Scientist: The target is a plasmid stabilization protein from Candidatus Kaiserbacteria: MKLRLIPQATQDLHDIRAYLVPHSSSGAEHVRLAIESTIDLLALFPGIARNTDIEDVRVILVTSYPYLVYHRLTKKEVVVIHVRHSSRDFPTSSELERQ

The starting design is an 85-residue minibinder: SKEEKIADYRQNVKDFEAIIEQLKDHMSGEDLKGFRDAAATLRRYLARLERGFTDALFEEAKAYLLKVAYKLMRKHKEVMARLAQ

Backbone model:
């Protein structure tokens, strides 16, 4: 499947990097690579994710790090809508809505 | 739900098998046998889940799936990179 990130998801990745780099550049890079690898796995195996309580929104835990990738599936693509630390509350319906 | 988990697992097995067939002419006989053996193991997990789903069996089946799917993804990337040269 094709892979697409909406602007919010791209901003989430930027925010994660900006938070982590001051503490550890190498740690930030490892997290980035893990998120990227998890998203690549999702593009080949969309069925590895789980449904959420929000219709058409699915979630997968990033390998080795406490981050969640929220996404929607279409017939042709995986659309990443949020990337979020797993200790945070579940995103609201408005944060997850397709617009 | 159990039905959704089983359906997702079945689709993952089909996708795994389809990727093996896509790559079959681009890997060693040893690698191909290894992935086909993994696919057979996935099929056995699916059959067990269909006969009697438990959360413990599903977690075991999913852990195995994630391990072998990750290996196949790495092979897929390697092959695609070679073919793009």
């Amino acid at each position: 499947m094709k892979l697409r990130l909406i602007p919010q998801a791209t901003q989430d990745l930027h925010d994660i990097r900006a938070y982590l780099v001051p503490h550890s550049s190498s740690g930030a890079e490892h997290v980035r690579l893990a998120i990227e690898s998890t998203i690549d796995l999702l593009a080949l195996f969309p069925g590895i994710a789980r449904n959420t309580d929000i219709e058409d929104v699915r979630v997968i835990l990033v390998t080795s790090y406490p981050y969640l990738v929220y996404h929607r599936l279409t017939k042709k693509e995986v659309v990443v809508i949020h990337v979020r630390h797993s200790s945070r509350d579940f995103p609201t319906s408005s944060e997850l809505e397709r617009q | 739900s159990k039905e959704e988990k089983i359906a997702d697992y079945r689709q993952n097995v089909k996708d795994f098998e389809a990727i093996i067939e896509q790559l079959k002419d681009h890997m060693s006989g040893e690698d191909l046998k290894g992935f086909r053996d993994a696919a057979a193991t996935l099929r056995r997990y699916l059959a067990r889940l269909e006969r009697g789903f438990t959360d413990a069996l599903f977690e075991e089946a999913k852990a195995y799936l994630l391990k072998v799917a990750y290996k196949l993804m790495r092979k897929h990337k390697e092959v695609m990179a070679r073919l793009a040269q």

Where do they meet?

Colleague: Binder helices 1 and 3 cover a target helix carrying Ser37, Asp40, Leu41 and Leu44, and the following loop, which includes Phe45, Gly47 and Ile48. All structures and binding effects here are computed predictions, not measurements.

On binder helix 1, Asp8 forms a salt bridge with target Arg58, Asn12 hydrogen-bonds to the loop backbone, and Asp15, Phe16 and Ile19 gather around target Phe45. On helix 3, Leu66 and Ala69 rest against the loop, while Tyr70, Met73, His76 and Lys77 line the target helix. Each step is compared with the reference, the best design so far.

Scientist: What does Asp15→Glu do in binder helix 1?

Colleague: Computed binding goes down. Glutamate keeps the charge, adds a methylene and still lies against target Phe45. Binder Tyr70 loses its hydrogen bond to target Ser37, but the local contacts offer no clear explanation.

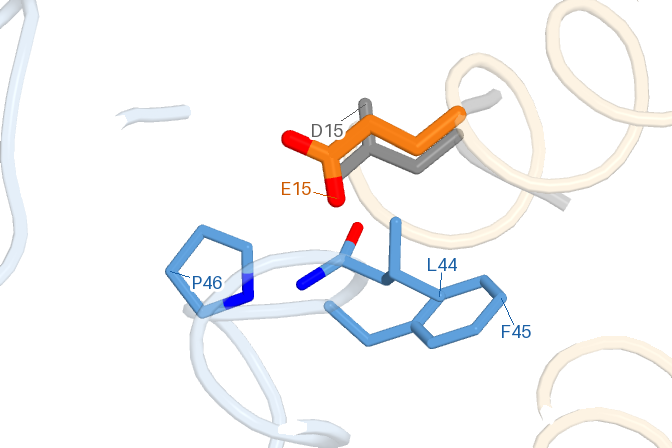
Asp15→Glu beside target Leu44, Phe45 and Pro46, with the old side chain gray, the new one orange and target residues blue. These views use one predicted model apiece and draw its polar contacts as dashes; a bond that most other predictions lack is treated as absent in the text.

Scientist: And His76→Tyr, in helix 3?

Colleague: Predicted binding is greatly reduced. Histidine rests against target Leu44, whereas tyrosine finds no stable contact, and binder Met80 meets that leucine instead. The larger ring may not fit the same space. The bond to target Ser37 also disappears.

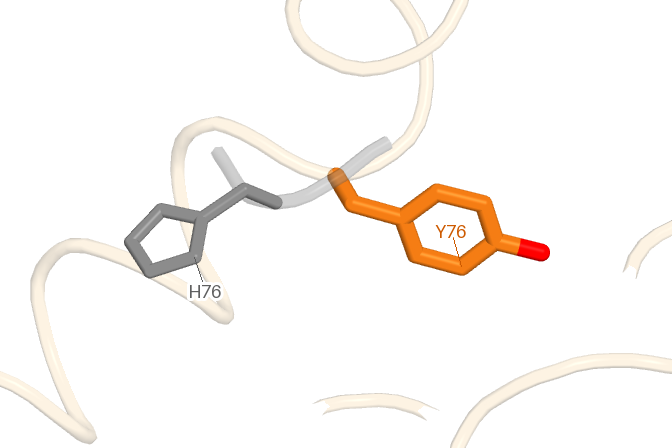
His76→Tyr, with the old binder laid onto the new pose and no target residue near enough to draw.

Scientist: What about Asn12→Ile/Met73→Trp, one substitution in each helix?

Colleague: Computed binding goes down sharply, and the binder can no longer be placed reliably. Isoleucine cannot make asparagine's side-chain hydrogen bonds to the backbone of target Gly47 and Ile48. Tryptophan may be too bulky for methionine's place against target Asp40, Leu41 and Leu44. Either could be responsible.

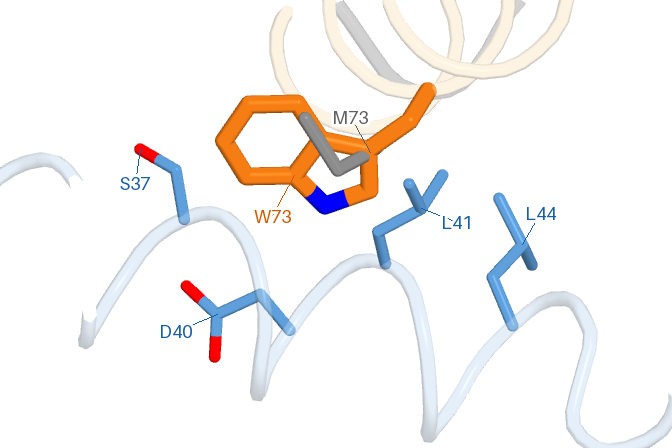
Met73→Trp beside target Ser37, Asp40, Leu41 and Leu44.

Scientist: How does Lys62→Leu/Leu66→Gln fare in helix 3?

Colleague: Predicted binding is essentially unchanged, so the starting design remains the reference. Leucine at 62, like lysine, only grazes target Ile48 and Arg50. Glutamine at 66 keeps the packing against Ile48 and adds a hydrogen bond to its backbone, perhaps offset by the cost of removing water from an amide. The bond to target Ser37 is lost here too, suggesting it matters little.

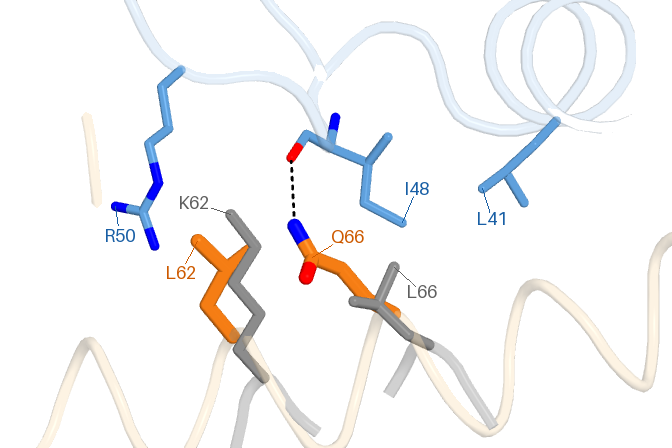
Lys62→Leu/Leu66→Gln beside target Leu41, Ile48 and Arg50.

Scientist: Farther along that helix, what comes of Tyr70→Arg/Met73→Lys?

Colleague: Predicted binding is much reduced, with no dependable arrangement of the complex. Tyrosine's bond to target Ser37 and methionine's packing give way to two positive side chains. Burying charge near target Leu41 and Leu44 is plausibly costly, even with Asp40 nearby, but the two effects cannot be separated.

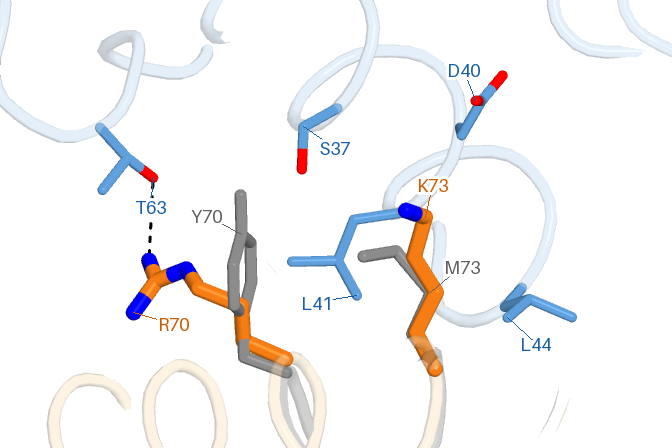
Tyr70→Arg/Met73→Lys beside target Ser37, Asp40, Leu41, Leu44 and Thr63.

Scientist: And Met73→Leu alone?

Colleague: Computed binding holds about level, and the substitution is not kept. Leucine covers target Asp40, Leu41 and Leu44 as methionine does, consistent with their similar size and hydrophobicity. Binder Tyr70 switches its hydrogen bond from target Ser37 to Thr63.

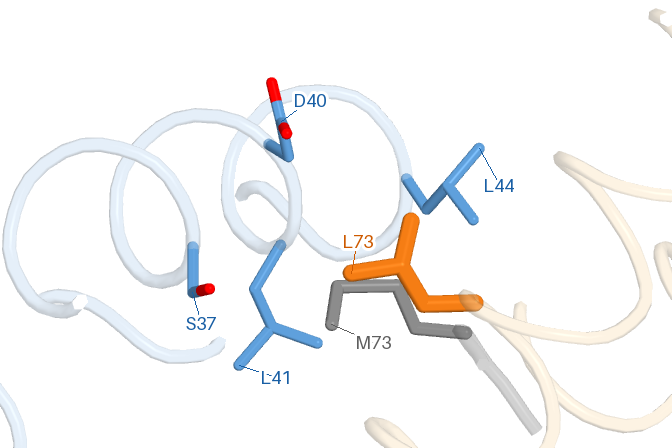
Met73→Leu beside target Ser37, Asp40, Leu41 and Leu44.

Scientist: What if it is Met73→His?

Colleague: Predicted binding is reduced. Histidine touches the same target residues, but its polar ring probably suits the leucines less well. Binder Tyr70 trades target Ser37 for Thr38 and Thr63, and binder Lys77 loses its salt bridge to target Asp40, which may contribute.

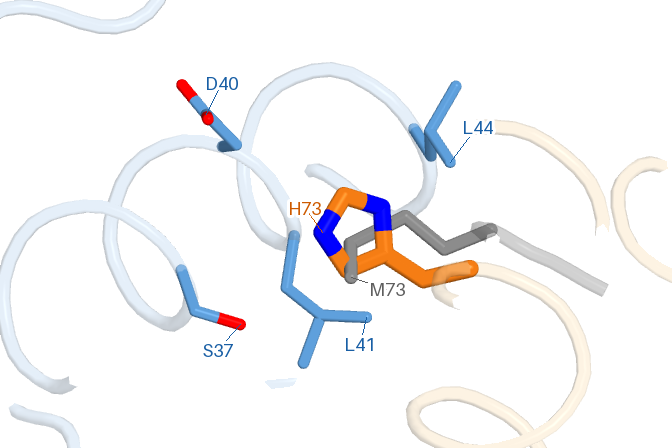
Met73→His beside target Ser37, Asp40, Leu41 and Leu44.

Scientist: What happens with Lys77→Leu, one turn along?

Colleague: Computed binding goes down. Lysine both lies against target Asp40 and pairs with its charge, while the shorter, neutral leucine hardly reaches it. The bond to target Ser37 goes again, but the missing salt bridge is the likelier cause.

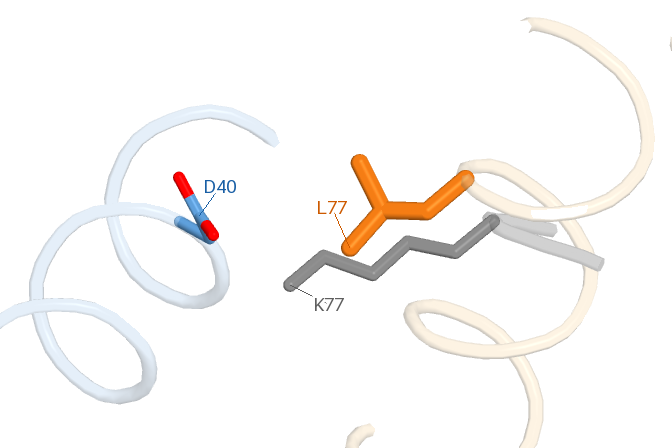
Lys77→Leu beside target Asp40.

Scientist: What about Lys5→Glu/Lys62→Tyr, in helices 1 and 3?

Colleague: Computed binding goes up, making this the new reference. Glu5 brushes target Asn51, where lysine has no stable contact. Tyr62 replaces a glancing contact with a hydrogen bond to the backbone of target Ile48 and packing against Arg50.

Binder Asn12 and Phe16 also settle against target Ile48, and binder Phe58 against Arg50, while helix 1 gives up some packing on target Leu44, Phe45 and Gly47. This step alone cannot assign credit to either substitution.

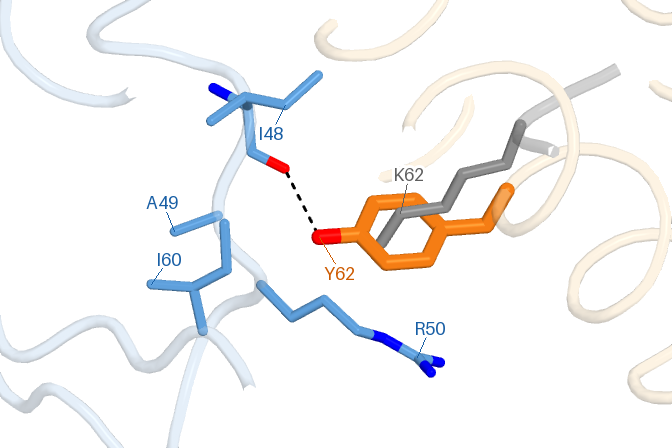
Lys62→Tyr beside target Ile48, Ala49, Arg50 and Ile60.

Scientist: How does Met73→Leu behave on this reference?

Colleague: Predicted binding is improved, and Leu73 joins Glu5 and Tyr62 in the reference. It still covers target Asp40, Leu41 and Leu44. Elsewhere, binder Asp15 and Ile19 regain target Phe45 and Leu44 respectively, and Asn12 gains a bond to the target's Ile48 backbone, though binder Phe16 and Ala69 lose some packing. The same substitution is neutral on the starting design, so its value seems to depend on how the rest of the binder sits.

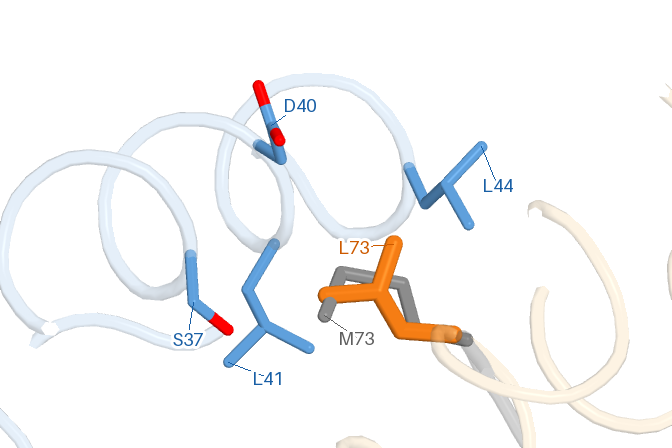
Met73→Leu beside target Ser37, Asp40, Leu41 and Leu44.

Scientist: What does the reversal Tyr62→Lys do?

Colleague: Computed binding goes down. Lysine only skims target Ile48 and Ala49, without the backbone hydrogen bond or ring packing, and binder Phe58 loses its hold on target Arg50. With Glu5 still present, this isolates a contribution from Tyr62.

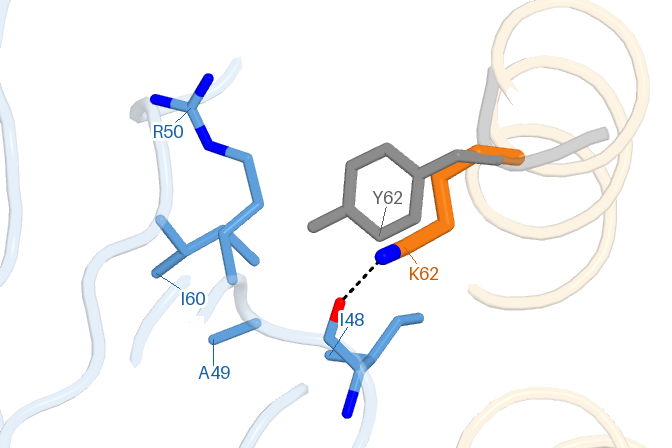
Tyr62→Lys beside target Ile48, Ala49, Arg50 and Ile60.

Scientist: And Glu5→Leu, in helix 1?

Colleague: Predicted binding is about the same, so Glu5 stays. Glutamate just reaches target Asn51, and leucine just reaches Arg50. Tolerance of such different side chains suggests this peripheral position contributes little.

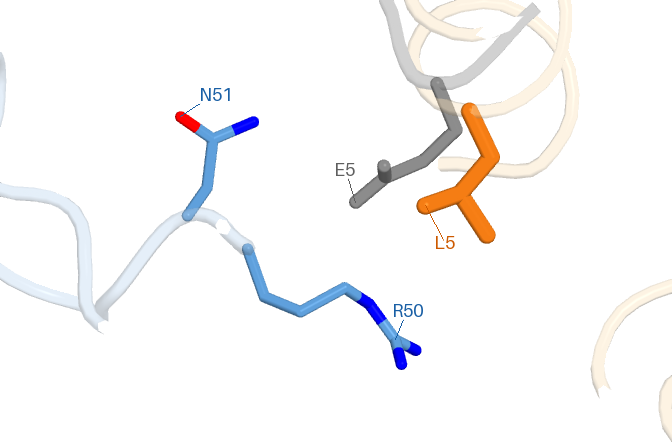
Glu5→Leu beside target Arg50 and Asn51.

Scientist: What follows from Tyr62→Phe?

Colleague: Computed binding goes down steeply, and the binder's placement becomes uncertain. Phenylalanine keeps the ring but lacks the hydroxyl that presumably bonds to the backbone of target Ile48. A ring alone appears insufficient. Lysine also lacks that bond yet retains a pose, so the bond does not explain the whole drop.

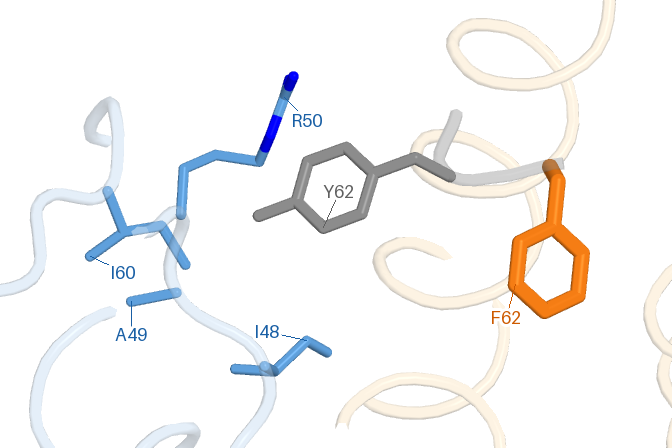
Tyr62→Phe laid onto the earlier design's pose, beside target Ile48, Ala49, Arg50 and Ile60.

Scientist: Back in helix 1, what about Phe16→His?

Colleague: Predicted binding is greatly reduced. Histidine still meets target Phe45, but the binder shifts, its Phe58 losing target Arg50 and its Tyr70 losing target Thr38. A nonpolar ring here may help position both helices.

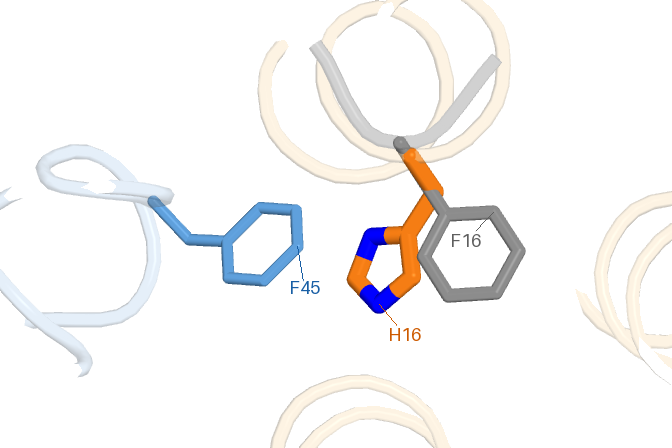
Phe16→His beside target Phe45.

Scientist: How does Glu59→Trp/Leu65→Val turn out in helix 3?

Colleague: Computed binding goes far down. Tryptophan lies against target Arg50 but gives up glutamate's salt bridge, and binder Glu5 pairs with that arginine instead. The shorter valine still touches target Ile48, while binder Tyr62 loses its packing there. Altered charge pairing, looser packing or both could account for it.

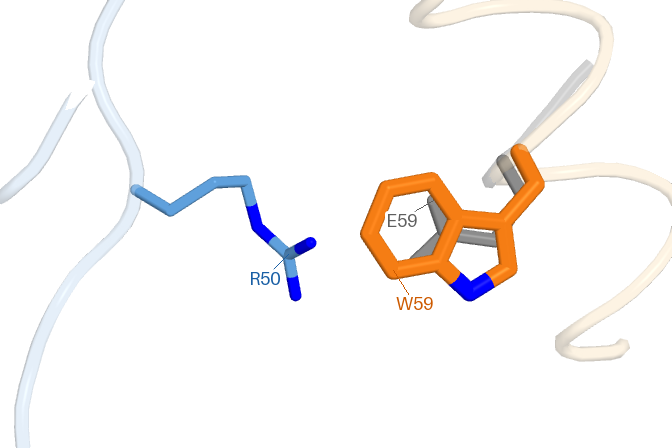
Glu59→Trp beside target Arg50.

Scientist: And Phe58→Leu/Leu66→Met, in the same helix?

Colleague: Predicted binding is reduced. Leucine at 58 scarcely reaches target Arg50, against which phenylalanine can lay a flat face. Methionine at 66 extends beyond target Ile48 to Leu41 and Ile60. The wider reach may fail to repay the lost ring, though neither substitution is tested alone.

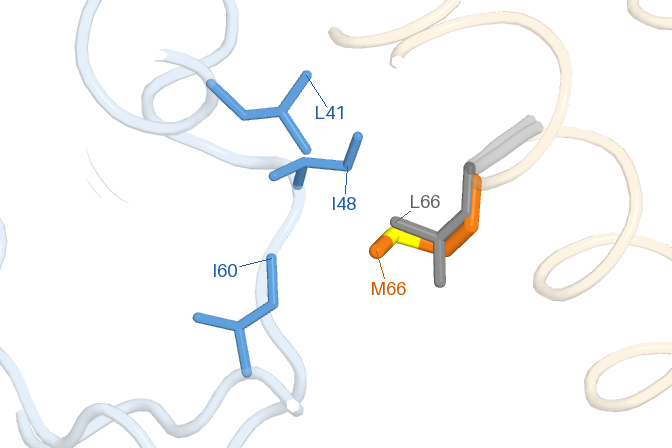
Leu66→Met beside target Leu41, Ile48 and Ile60.

Scientist: What does Leu65→Lys do?

Colleague: Computed binding goes down sharply, and no trustworthy pose emerges. Leucine sits against target Ile48, so lysine probably brings a charge into a hydrophobic contact.

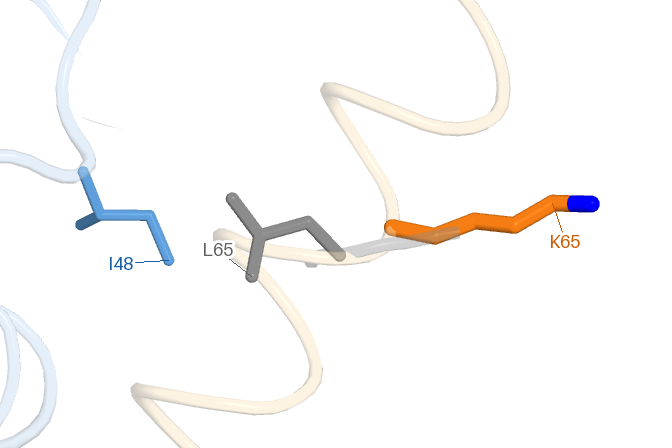
Leu65→Lys laid onto the earlier design's pose, beside target Ile48.

Scientist: Which design comes out best overall?

Colleague: The one carrying Lys5→Glu/Lys62→Tyr/Met73→Leu, with a confidently modelled interface and predicted binding greatly improved over the start: SKEEEIADYRQNVKDFEAIIEQLKDHMSGEDLKGFRDAAATLRRYLARLERGFTDALFEEAYAYLLKVAYKLLRKHKEVMARLAQ

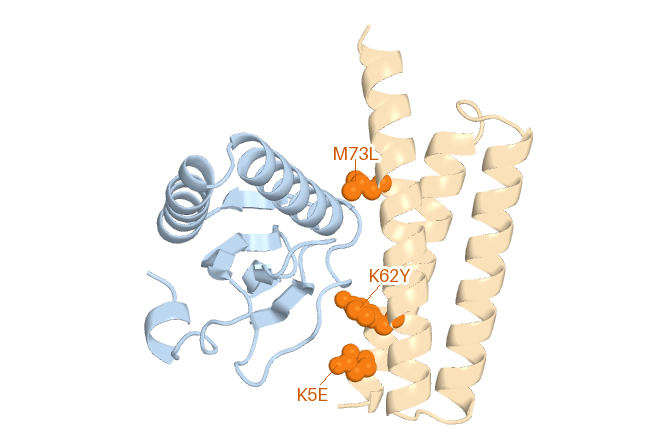
The final complex, with the target pale blue, the binder pale orange and side chains that differ from the start as orange spheres.

Scientist: So what does this target want from a binder?

Colleague: The predictions favor hydrophobic cover for its helix and loop, together with hydrogen bonds to the loop backbone from binder Tyr62 and Asn12. Single substitutions support tyrosine at 62, phenylalanine at 16 against target Phe45, histidine at 76 against target Leu44, and the shorter aspartate at 15. Binder position 73 suits a medium-sized nonpolar side chain, with leucine preferred once Glu5 and Tyr62 are present. Leucines at 65 and 66 cover target Ile48.

Around this core, the favored design pairs charges: binder Lys77 with target Asp40, Asp8 with target Arg58, and Glu59 with target Arg50, which binder Phe58 also contacts. Evidence for Asn12, Phe58 and Glu59 comes only from paired substitutions, and Asp8 is untested.

The predictions argue against lysine at binder position 65, histidine at 16 or 73, a larger ring at 76, and removing either the charge of Lys77 or the hydroxyl of Tyr62.